Designing a nanobody against a RelE/ParE family toxin

The target was a type II toxin-antitoxin system RelE/ParE family toxin from Bacteroidota.

Target sequence: MEVRFRNIYLEKLFQGIEIKKKPLYSEETVIGFKKAIIKIAMADNSVQLRKLKSLHFEALKGNRQGQYSIRVNKKYRLIFTFEQTQIVISEVVMIEELSNHYK

Starting nanobody, numbered sequentially along the chain: QVQLQESGGGLVQAGGSLRLSCAASGRTLSDYAVAWFRQTPGKEREFVAAISRSGRNTLYADSVKGRLTISRGNAKNTVSLQMNVLKPDDTAVYYCAALADTEDGGLGYWGQGTQVTVSS

The predicted pose of the binder on its target:
């Protein structure tokens, strides 16, 4: 599936372009992020993507309804949407941010 | 499990061409998306190009766009990397990987690598 970046920081990070700001993520998380992007891009459809059980593909709920996530590592998930035939990468967030909050 | 072998590496002058191949034994490579990476001594492996299982989707690093072409033959259980207009900066060991669901979250199964050397 074709991949686009809504987030220019993440686009530069994937391409290895120098980022003048202090790094937001550890080297381990950057490696995991790049692997996640490759796996998403190489899936021909969402069915193939879901077959990769280690990615923990999830449709998000609540205030993130319409967004999806896959695993980057033990701490982080990659957030994206489907826009027509493209996957649009938006965020890399801590797993704690994605917990449902029951009030 | 998949065992991969790269071939087609060698010495070439700048501006020249090489064609790398990735083949599998034990299982057909047609069941896998495939990626090429390259590595110079003392550095991390760098993504080069990838092709989906169907062959319909490709992805290239910006540094190789327009010069390198990844392709696959569905009947041959092989993936090729055509490398044109080679530069000395393309000198590296080139690895293919079959993308798979591994328990450690790794990319998949890797080959042994083939050396590409581009002389100025």
């Amino acid at each position: 599936m074709e991949v686009r970046f809504r987030n220019i920081y993440l686009e530069k990070l994937f391409q290895g372009i120098e980022i003048k700001k202090k790094p937001l993520y550890s080297e381990e998380t950057v490696i995991g992020f790049k692997k996640a992007i490759i796996k998403i891009a190489m899936a021909d459809n969402s069915v193939q993507l879901r077959k990769l059980k280690s990615l923990h593909f999830e449709a998000l709920k609540g205030n993130r309804q319409g967004q999806y996530s896959i695993r980057v590592n033990k701490k982080y998930r990659l957030i994206f949407t489907f826009e027509q035939t493209q996957i649009v990468i938006s965020e890399v967030v801590m797993i704690e941010e994605l917990s449902n909050h029951y009030k | 499990q998949v065992q991969l072998q790269e071939s087609g590496g060698g010495l070439v002058q700048a501006g020249g061409s090489l064609r790398l191949s990735c083949a599998a034994s034990g299982r057909t490579l047609s069941d896998y998306a495939v990626a090429w990476f390259r590595q110079t001594p003392g550095k991390e492996r760098e993504f080069v190009a990838a092709i989906s299982r169907s062959g319909r989707n490709t992805l290239y690093a910006d540094s190789v766009k327009g010069r390198l072409t990844i392709s696959r033959g569905n009947a041959k259980n092989t993936v090729s990397l055509q490398m044109n207009v080679l530069k000395p900066d393309d000198t590296a060991v080139y690895y293919c990987a079959a993308l798979a669901d591994t328990e450690d979250g790794g990319l998949g199964y890797w080959g042994q690598g083939t050396q590409v050397t581009v002389s100025s």

All structures and binding effects here are model predictions, and experiments might show something different.

In the first trial, Asn57Arg/Asp101Ala was predicted to hinder binding greatly. Asn57, in the binder's CDR2, had hydrogen-bonded to target Asp44, whereas the arginine reached to the backbone of target Met1 and Ala41. In CDR3, alanine still lay against target Leu52 but could not replace the hydrogen bonds from Asp101 to target Lys53 and Ser54. A new salt bridge from binder Arg53 to target Asp44 apparently did not compensate. Neither mutation could be blamed separately, and the starting sequence remained the working design.

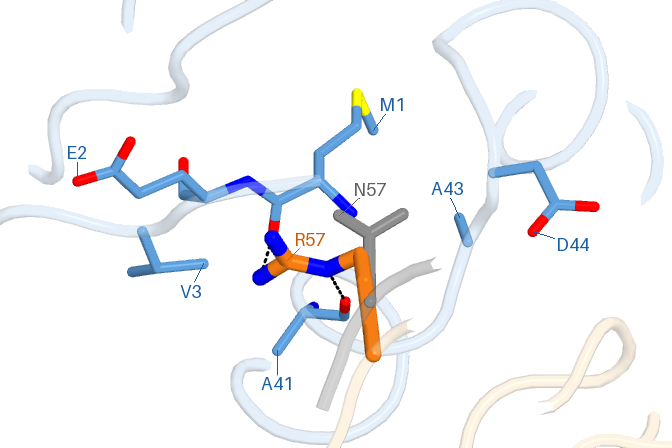
Asn57Arg near target Met1, Ala41 and Asp44, with the old side chain gray, the new one orange and target residues blue. Only one of the repeated predictions is pictured each time, with dashes for its possible hydrogen bonds; the text goes by what most predictions agree on, which may be fewer bonds.

With Gly105Tyr/Leu107Val, both in CDR3, predicted binding suffered. Leu107 had rested against the target's helical Lys35 and Lys39, whose long hydrocarbon stems offer a greasy surface. The shorter valine made no lasting contact, and neither did the tyrosine. Binder Gly106 also lost its backbone hydrogen bond to target Lys39, and binder Leu99 left target Met42, suggesting that the loop as a whole had loosened.

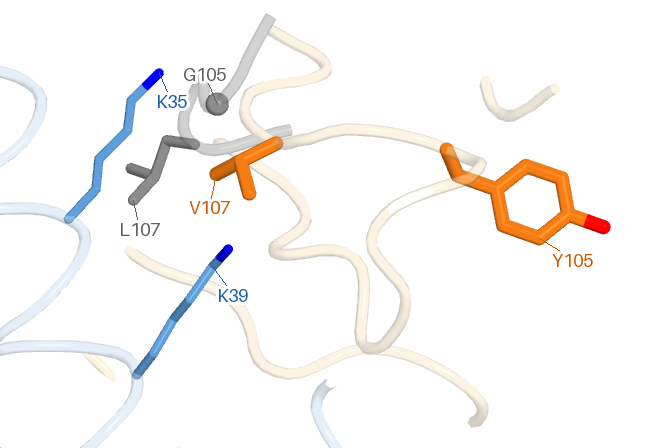
Gly105Tyr/Leu107Val beside target Lys35 and Lys39, with the old binder laid onto the new pose.

After Arg53Ser, the binder showed about the same computed affinity as the working design. This CDR2 arginine had only grazed target Asp44 and Gln48, and serine made no stable contact. A charge near an opposite charge may contribute little unless the two actually engage. The mutation was not kept.

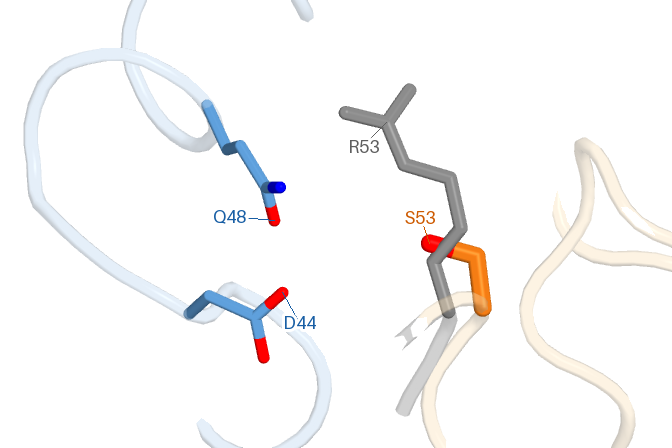
Arg53Ser near target Asp44 and Gln48.

The Ser52Arg/Leu59Phe/Leu99Gln/Thr102Ile variant's predicted affinity sank below that of the working design. In CDR2, Arg52 traded the serine's hydrogen bond with target Asp44 for bonds to the backbone of target Met1 and Ala41, while Phe59 settled on target Ala41 and Met42. In CDR3, Gln99 bonded to the backbone of target Lys39, and position 102 remained marginal. However, the pose shifted, binder Ala50 left target Met42, and binder Asn57 lost target Asp44. The new contacts seem to have come at the expense of the original fit.

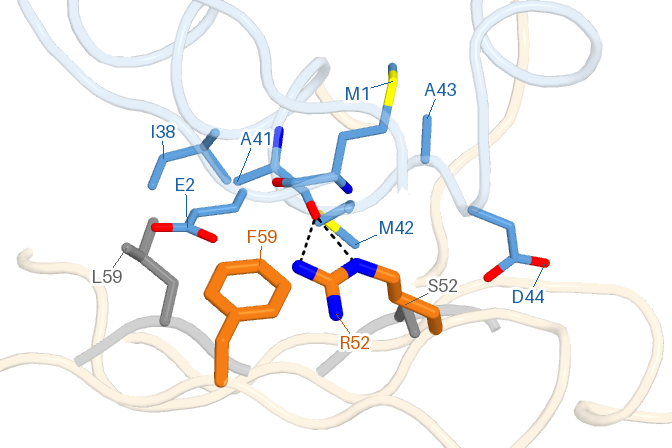
Ser52Arg/Leu59Phe near target Met1, Ala41, Met42 and Asp44.

The binder was next changed by Asp101Glu/Gly106Arg, and what followed was a predicted impairment. The longer glutamate kept contact with target Leu52 and Ser54 but lost the bond to the backbone of target Lys53. Arg106 only brushed target Lys39, to which the glycine backbone had been hydrogen-bonded. A positive charge beside the target's lysines may also have been unwelcome.

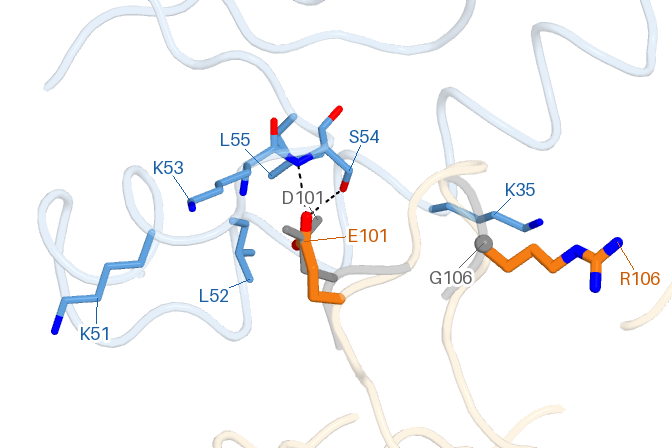
Asp101Glu/Gly106Arg near target Lys35, Leu52, Lys53 and Ser54.

For this binder, Ser52Thr/Asp101Trp/Gly105Trp/Gly106Tyr hindered predicted binding severely. No reliable pose emerged, so the new contacts could not be read. The mutations replaced the binder's partners for target Asp44, Ser54 and Lys39 at once, and large aromatic rings in place of an aspartate and two glycines may have crowded CDR3.

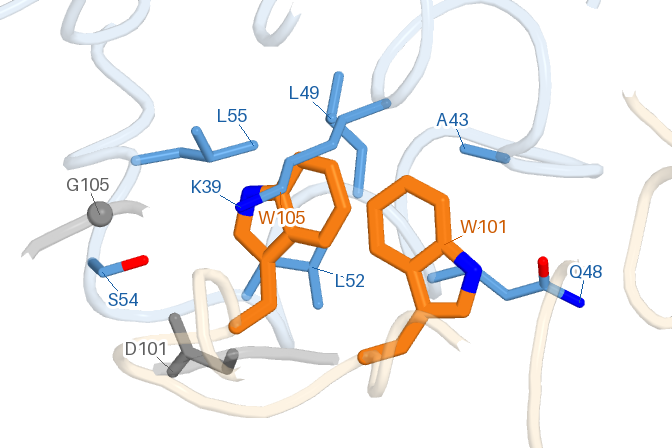
Asp101Trp/Gly105Trp near target Lys39, Leu52 and Ser54, with the variant laid onto the earlier design's pose.

With Arg53Ser/Asp101Val, computed binding suffered heavily. Ser53 again made no lasting contact, and because that mutation had been neutral alone, the valine was the likely cause. It still touched target Leu52 but offered no polar group to target Lys53 or Ser54. In this version of CDR3, the aspartate's hydrogen bonds appeared to matter more than its packing.

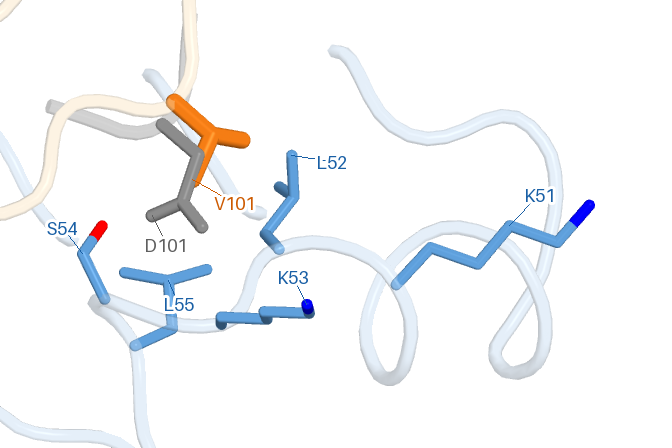
Asp101Val beside target Leu52, Lys53 and Ser54.

After Asn57Leu/Leu59Glu/Asp101Trp/Leu107Pro, the binder showed a large loss in predicted affinity and could not be placed with confidence. The hydrogen-bonding side chains at 57 and 101 had become hydrophobic, a charge had replaced Leu59 near target Phe14 and Ile38, and proline had replaced the leucine lying on target Lys35 and Lys39. Any of these could have contributed.

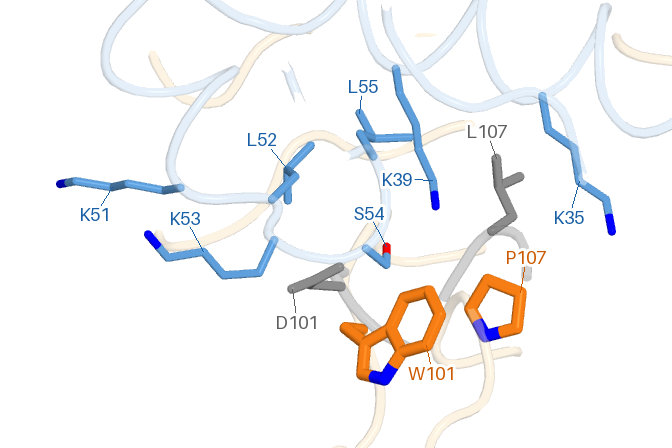
Asp101Trp/Leu107Pro near target Lys35, Lys39 and Ser54, with the variant laid onto the earlier design's pose.

The Leu59Ile variant's modelled affinity fell below that of the working design. Leucine had lightly touched target Phe14, Ile38, Ala41 and Met42. Isoleucine sat more firmly on Met42, but the hydrogen bonds from binder Asn57 to target Asp44 and from binder Asp62 to target Gln15 disappeared. Branching closer to the backbone perhaps altered how this part of CDR2 was seated, so even an isomer carried a cost.

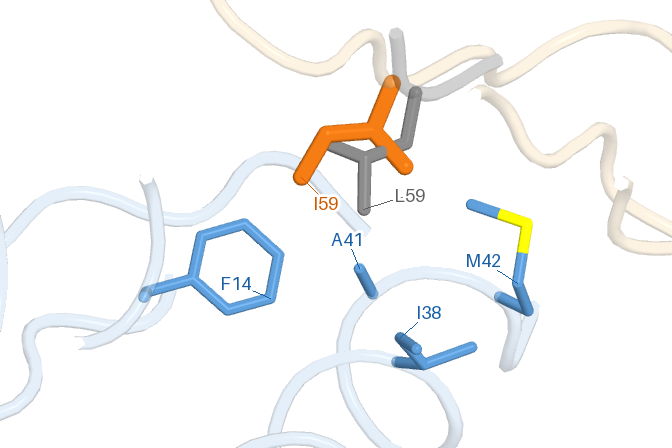
Leu59Ile among target Phe14, Ile38, Ala41 and Met42.

The next change was Ser52Thr/Leu99Trp/Gly106Met/Leu107Glu, and the prediction was a severe impairment, with no trustworthy pose. Binder Ser52 and Leu99 had both touched target Met42, while Gly106 and Leu107 had held target Lys39. Extra bulk against that helix was a plausible cause, though the individual effects could not be separated.

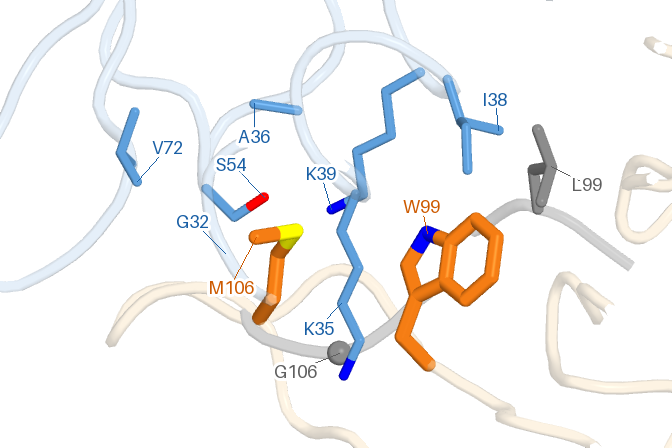
Gly106Met/Leu99Trp near target Lys35, Ile38 and Lys39.

For this binder, Ser52Val/Ala100Ser was expected to hinder binding. Valine preserved the contact with target Met42 but lacked the hydroxyl that had bonded to target Asp44, and binder Asn57 lost its bond to that aspartate too. In CDR3, Ser100 gave up the alanine's faint contact with target Lys39. The weakened hold on Asp44 seemed the likelier explanation.

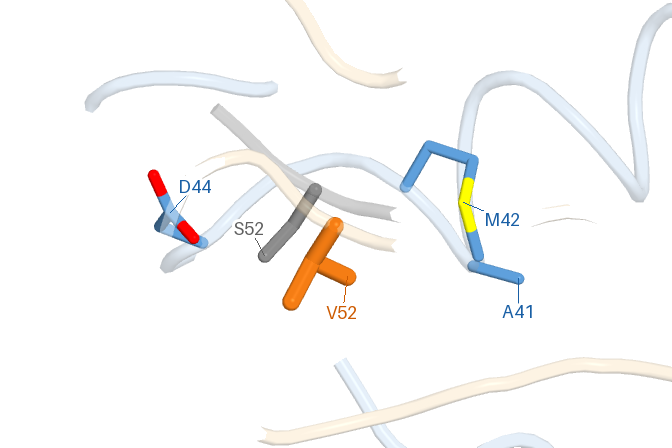
Ser52Val beside target Ala41, Met42 and Asp44.

With Ala100Pro, predicted binding improved. Proline, like alanine, only skimmed target Lys39, so the effect was probably indirect: its ring restricts the backbone and may have reshaped CDR3. The binder's framework now met target Lys34, through packing by Phe37 and a backbone hydrogen bond from Arg45, and binder Asn57 gained a bond to the backbone of target Met42. Binder Leu99 moved from Met42 to target Lys35 and Ile38, while binder Asp62 and Gly106 lost their bonds to target Gln15 and Lys39. This variant became the working design.

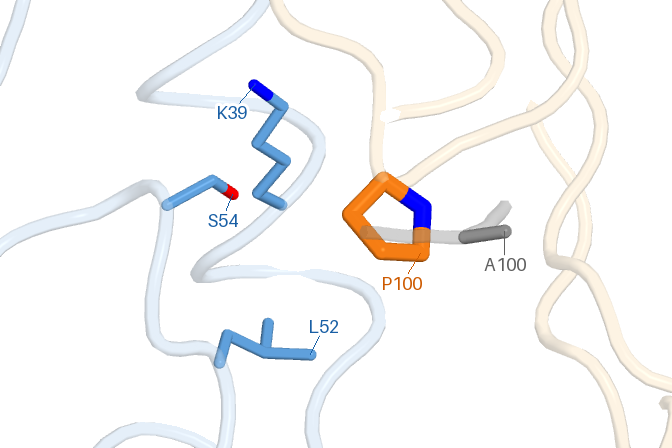
Ala100Pro near target Lys39, Leu52 and Ser54.

After Asn57Tyr/Leu99Ala/Asp101Gln/Glu103Gln, computed affinity dropped far below that of the new working design. Tyr57 lay against target Met1, Glu2 and Asp44 without the asparagine's hydrogen bonds. Ala99 lost the leucine's packing on target Lys35 and Ile38, and both glutamines made only glancing contacts near target Leu52. The binder shifted, and although its Ser52 and Ser54 gained bonds to target Asp44, the framework let go of target Lys34. Losing hold along the helix probably outweighed those gains.

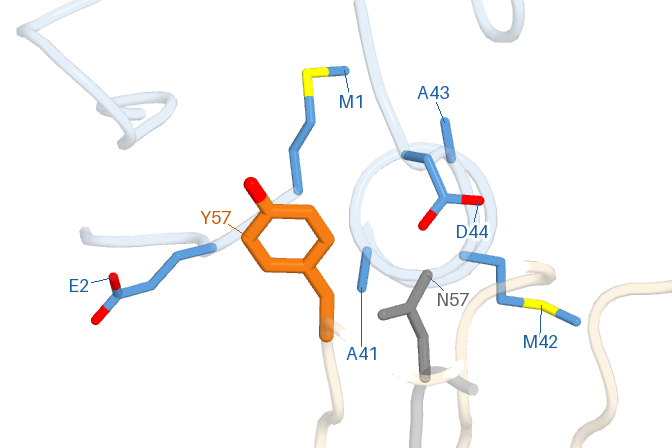
Asn57Tyr near target Met1, Glu2, Met42 and Asp44.

The Ala50Val/Asn57Asp variant's predicted affinity sank far below that of the working design, and its pose was uncertain. Ala50, in CDR2, had fitted against target Met42, where valine may have been too large. Asp57 would have brought a negative charge toward target Asp44 while removing the amide that donated hydrogen bonds.

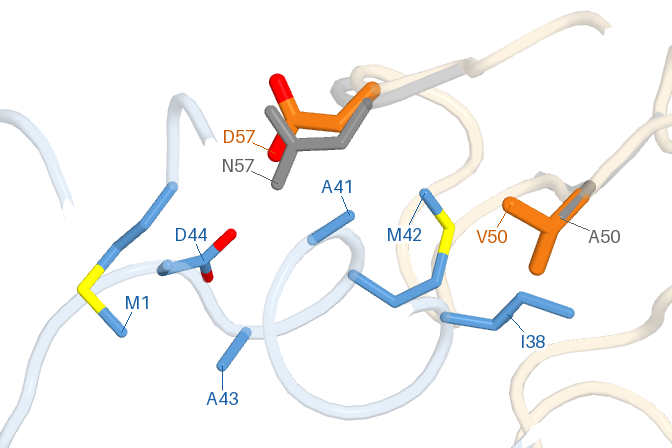
Asn57Asp/Ala50Val near target Met42 and Asp44, with the variant laid onto the earlier design's pose.

The binder was then changed by Arg53Ser/Asn57Arg, and what followed was a predicted enhancement. Position 53 had no stable contact before or after, which pointed to Arg57. It replaced the asparagine's hydrogen bonds with a salt bridge to target Asp44 and lay along target Met42 and Ala43. In the first trial the same arginine had reached toward target Met1 instead, in a binder that lacked Pro100, kept Arg53 and had lost Asp101, so its value apparently depended on context. Both mutations entered the working design.

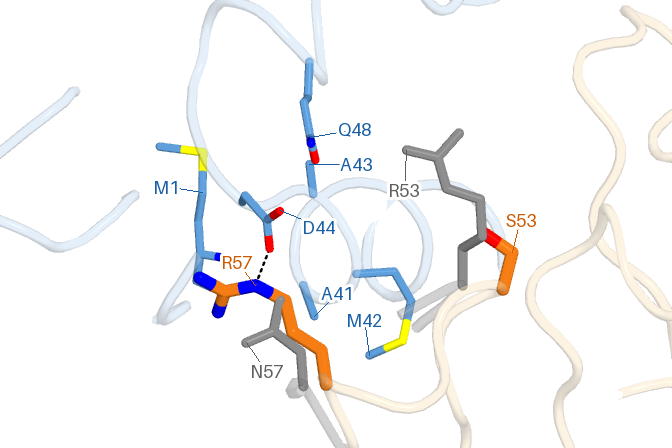
Asn57Arg/Arg53Ser near target Met42, Ala43, Asp44 and Gln48.

For this binder, Asp101Ala/Gly105Ala/Gly106Glu/Gly108Asp was predicted to help binding. Ala101 gave up the hydrogen bonds to target Lys53 and Ser54, and Ala105 lost the glycine's backbone bond to target Lys35. However, two CDR3 positions that had been idle now engaged: Glu106 made a backbone hydrogen bond with target Ser54, and Asp108 formed salt bridges with target Lys35 and Lys39. These contacts may explain why losing Asp101 was tolerable here, though no mutation was tested alone. All four were kept.

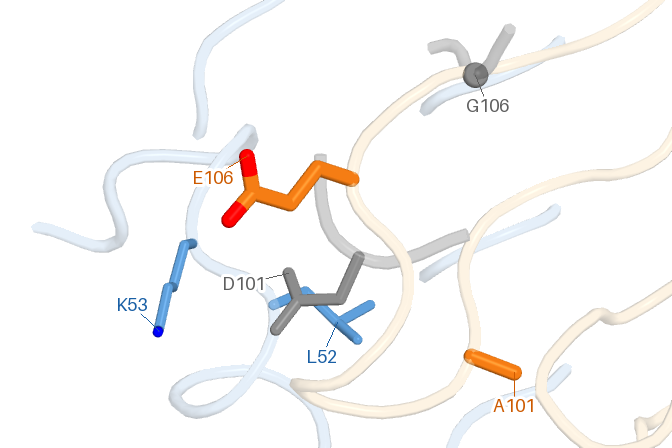
Asp101Ala/Gly106Glu near target Leu52 and Lys53, with the old binder laid onto the new pose.

That variant was the best overall, with a confidently modelled interface and much stronger predicted binding than the start. It carried Arg53Ser/Asn57Arg/Ala100Pro/Asp101Ala/Gly105Ala/Gly106Glu/Gly108Asp.

Final sequence: QVQLQESGGGLVQAGGSLRLSCAASGRTLSDYAVAWFRQTPGKEREFVAAISSSGRRTLYADSVKGRLTISRGNAKNTVSLQMNVLKPDDTAVYYCAALPATEDAELDYWGQGTQVTVSS

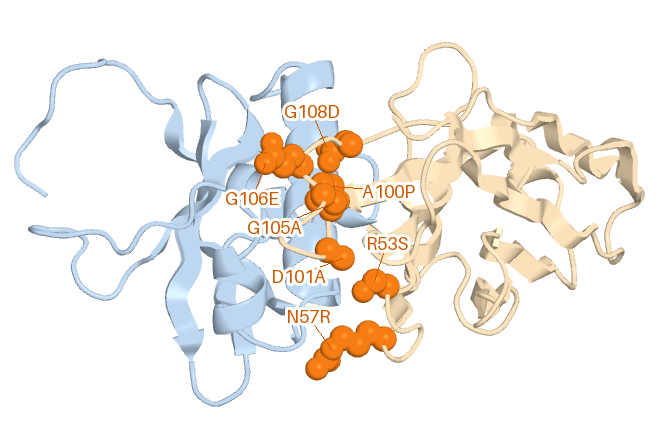
The whole final complex, with the target pale blue, the binder pale orange and side chains that differ from the start as orange spheres.

Taken together, the predictions favored a close hydrophobic fit along the target helix from Ile31 to Met42. Small binder residues, Ala33, Ala50 and Ser52, met target Met42, while binder Phe37, Phe47 and Leu99 covered target Ile38. Binder Leu59 and Phe47 rested on target Phe14, and Pro100 seemed to help by shaping CDR3.

Around this core, the predictions favored complementary charge. Target Asp44 paired with binder Arg56 and Arg57, target Lys35 and Lys39 with binder Asp108, and target Lys34 with framework Glu44. Target Ser54 appeared to want a hydrogen-bond partner, supplied first by binder Asp101 and finally by Glu106, whereas binder position 53 seemed to matter little.

The predictions disfavored isoleucine at binder position 59 and removing Asp101 without compensating polar contacts. They also disfavored variants with larger side chains at 50 or 52, an acidic or hydrophobic residue at 57, replacements for Leu99 or Leu107, or bulky aromatics in CDR3, although those mutations came in combinations and their separate costs remained uncertain.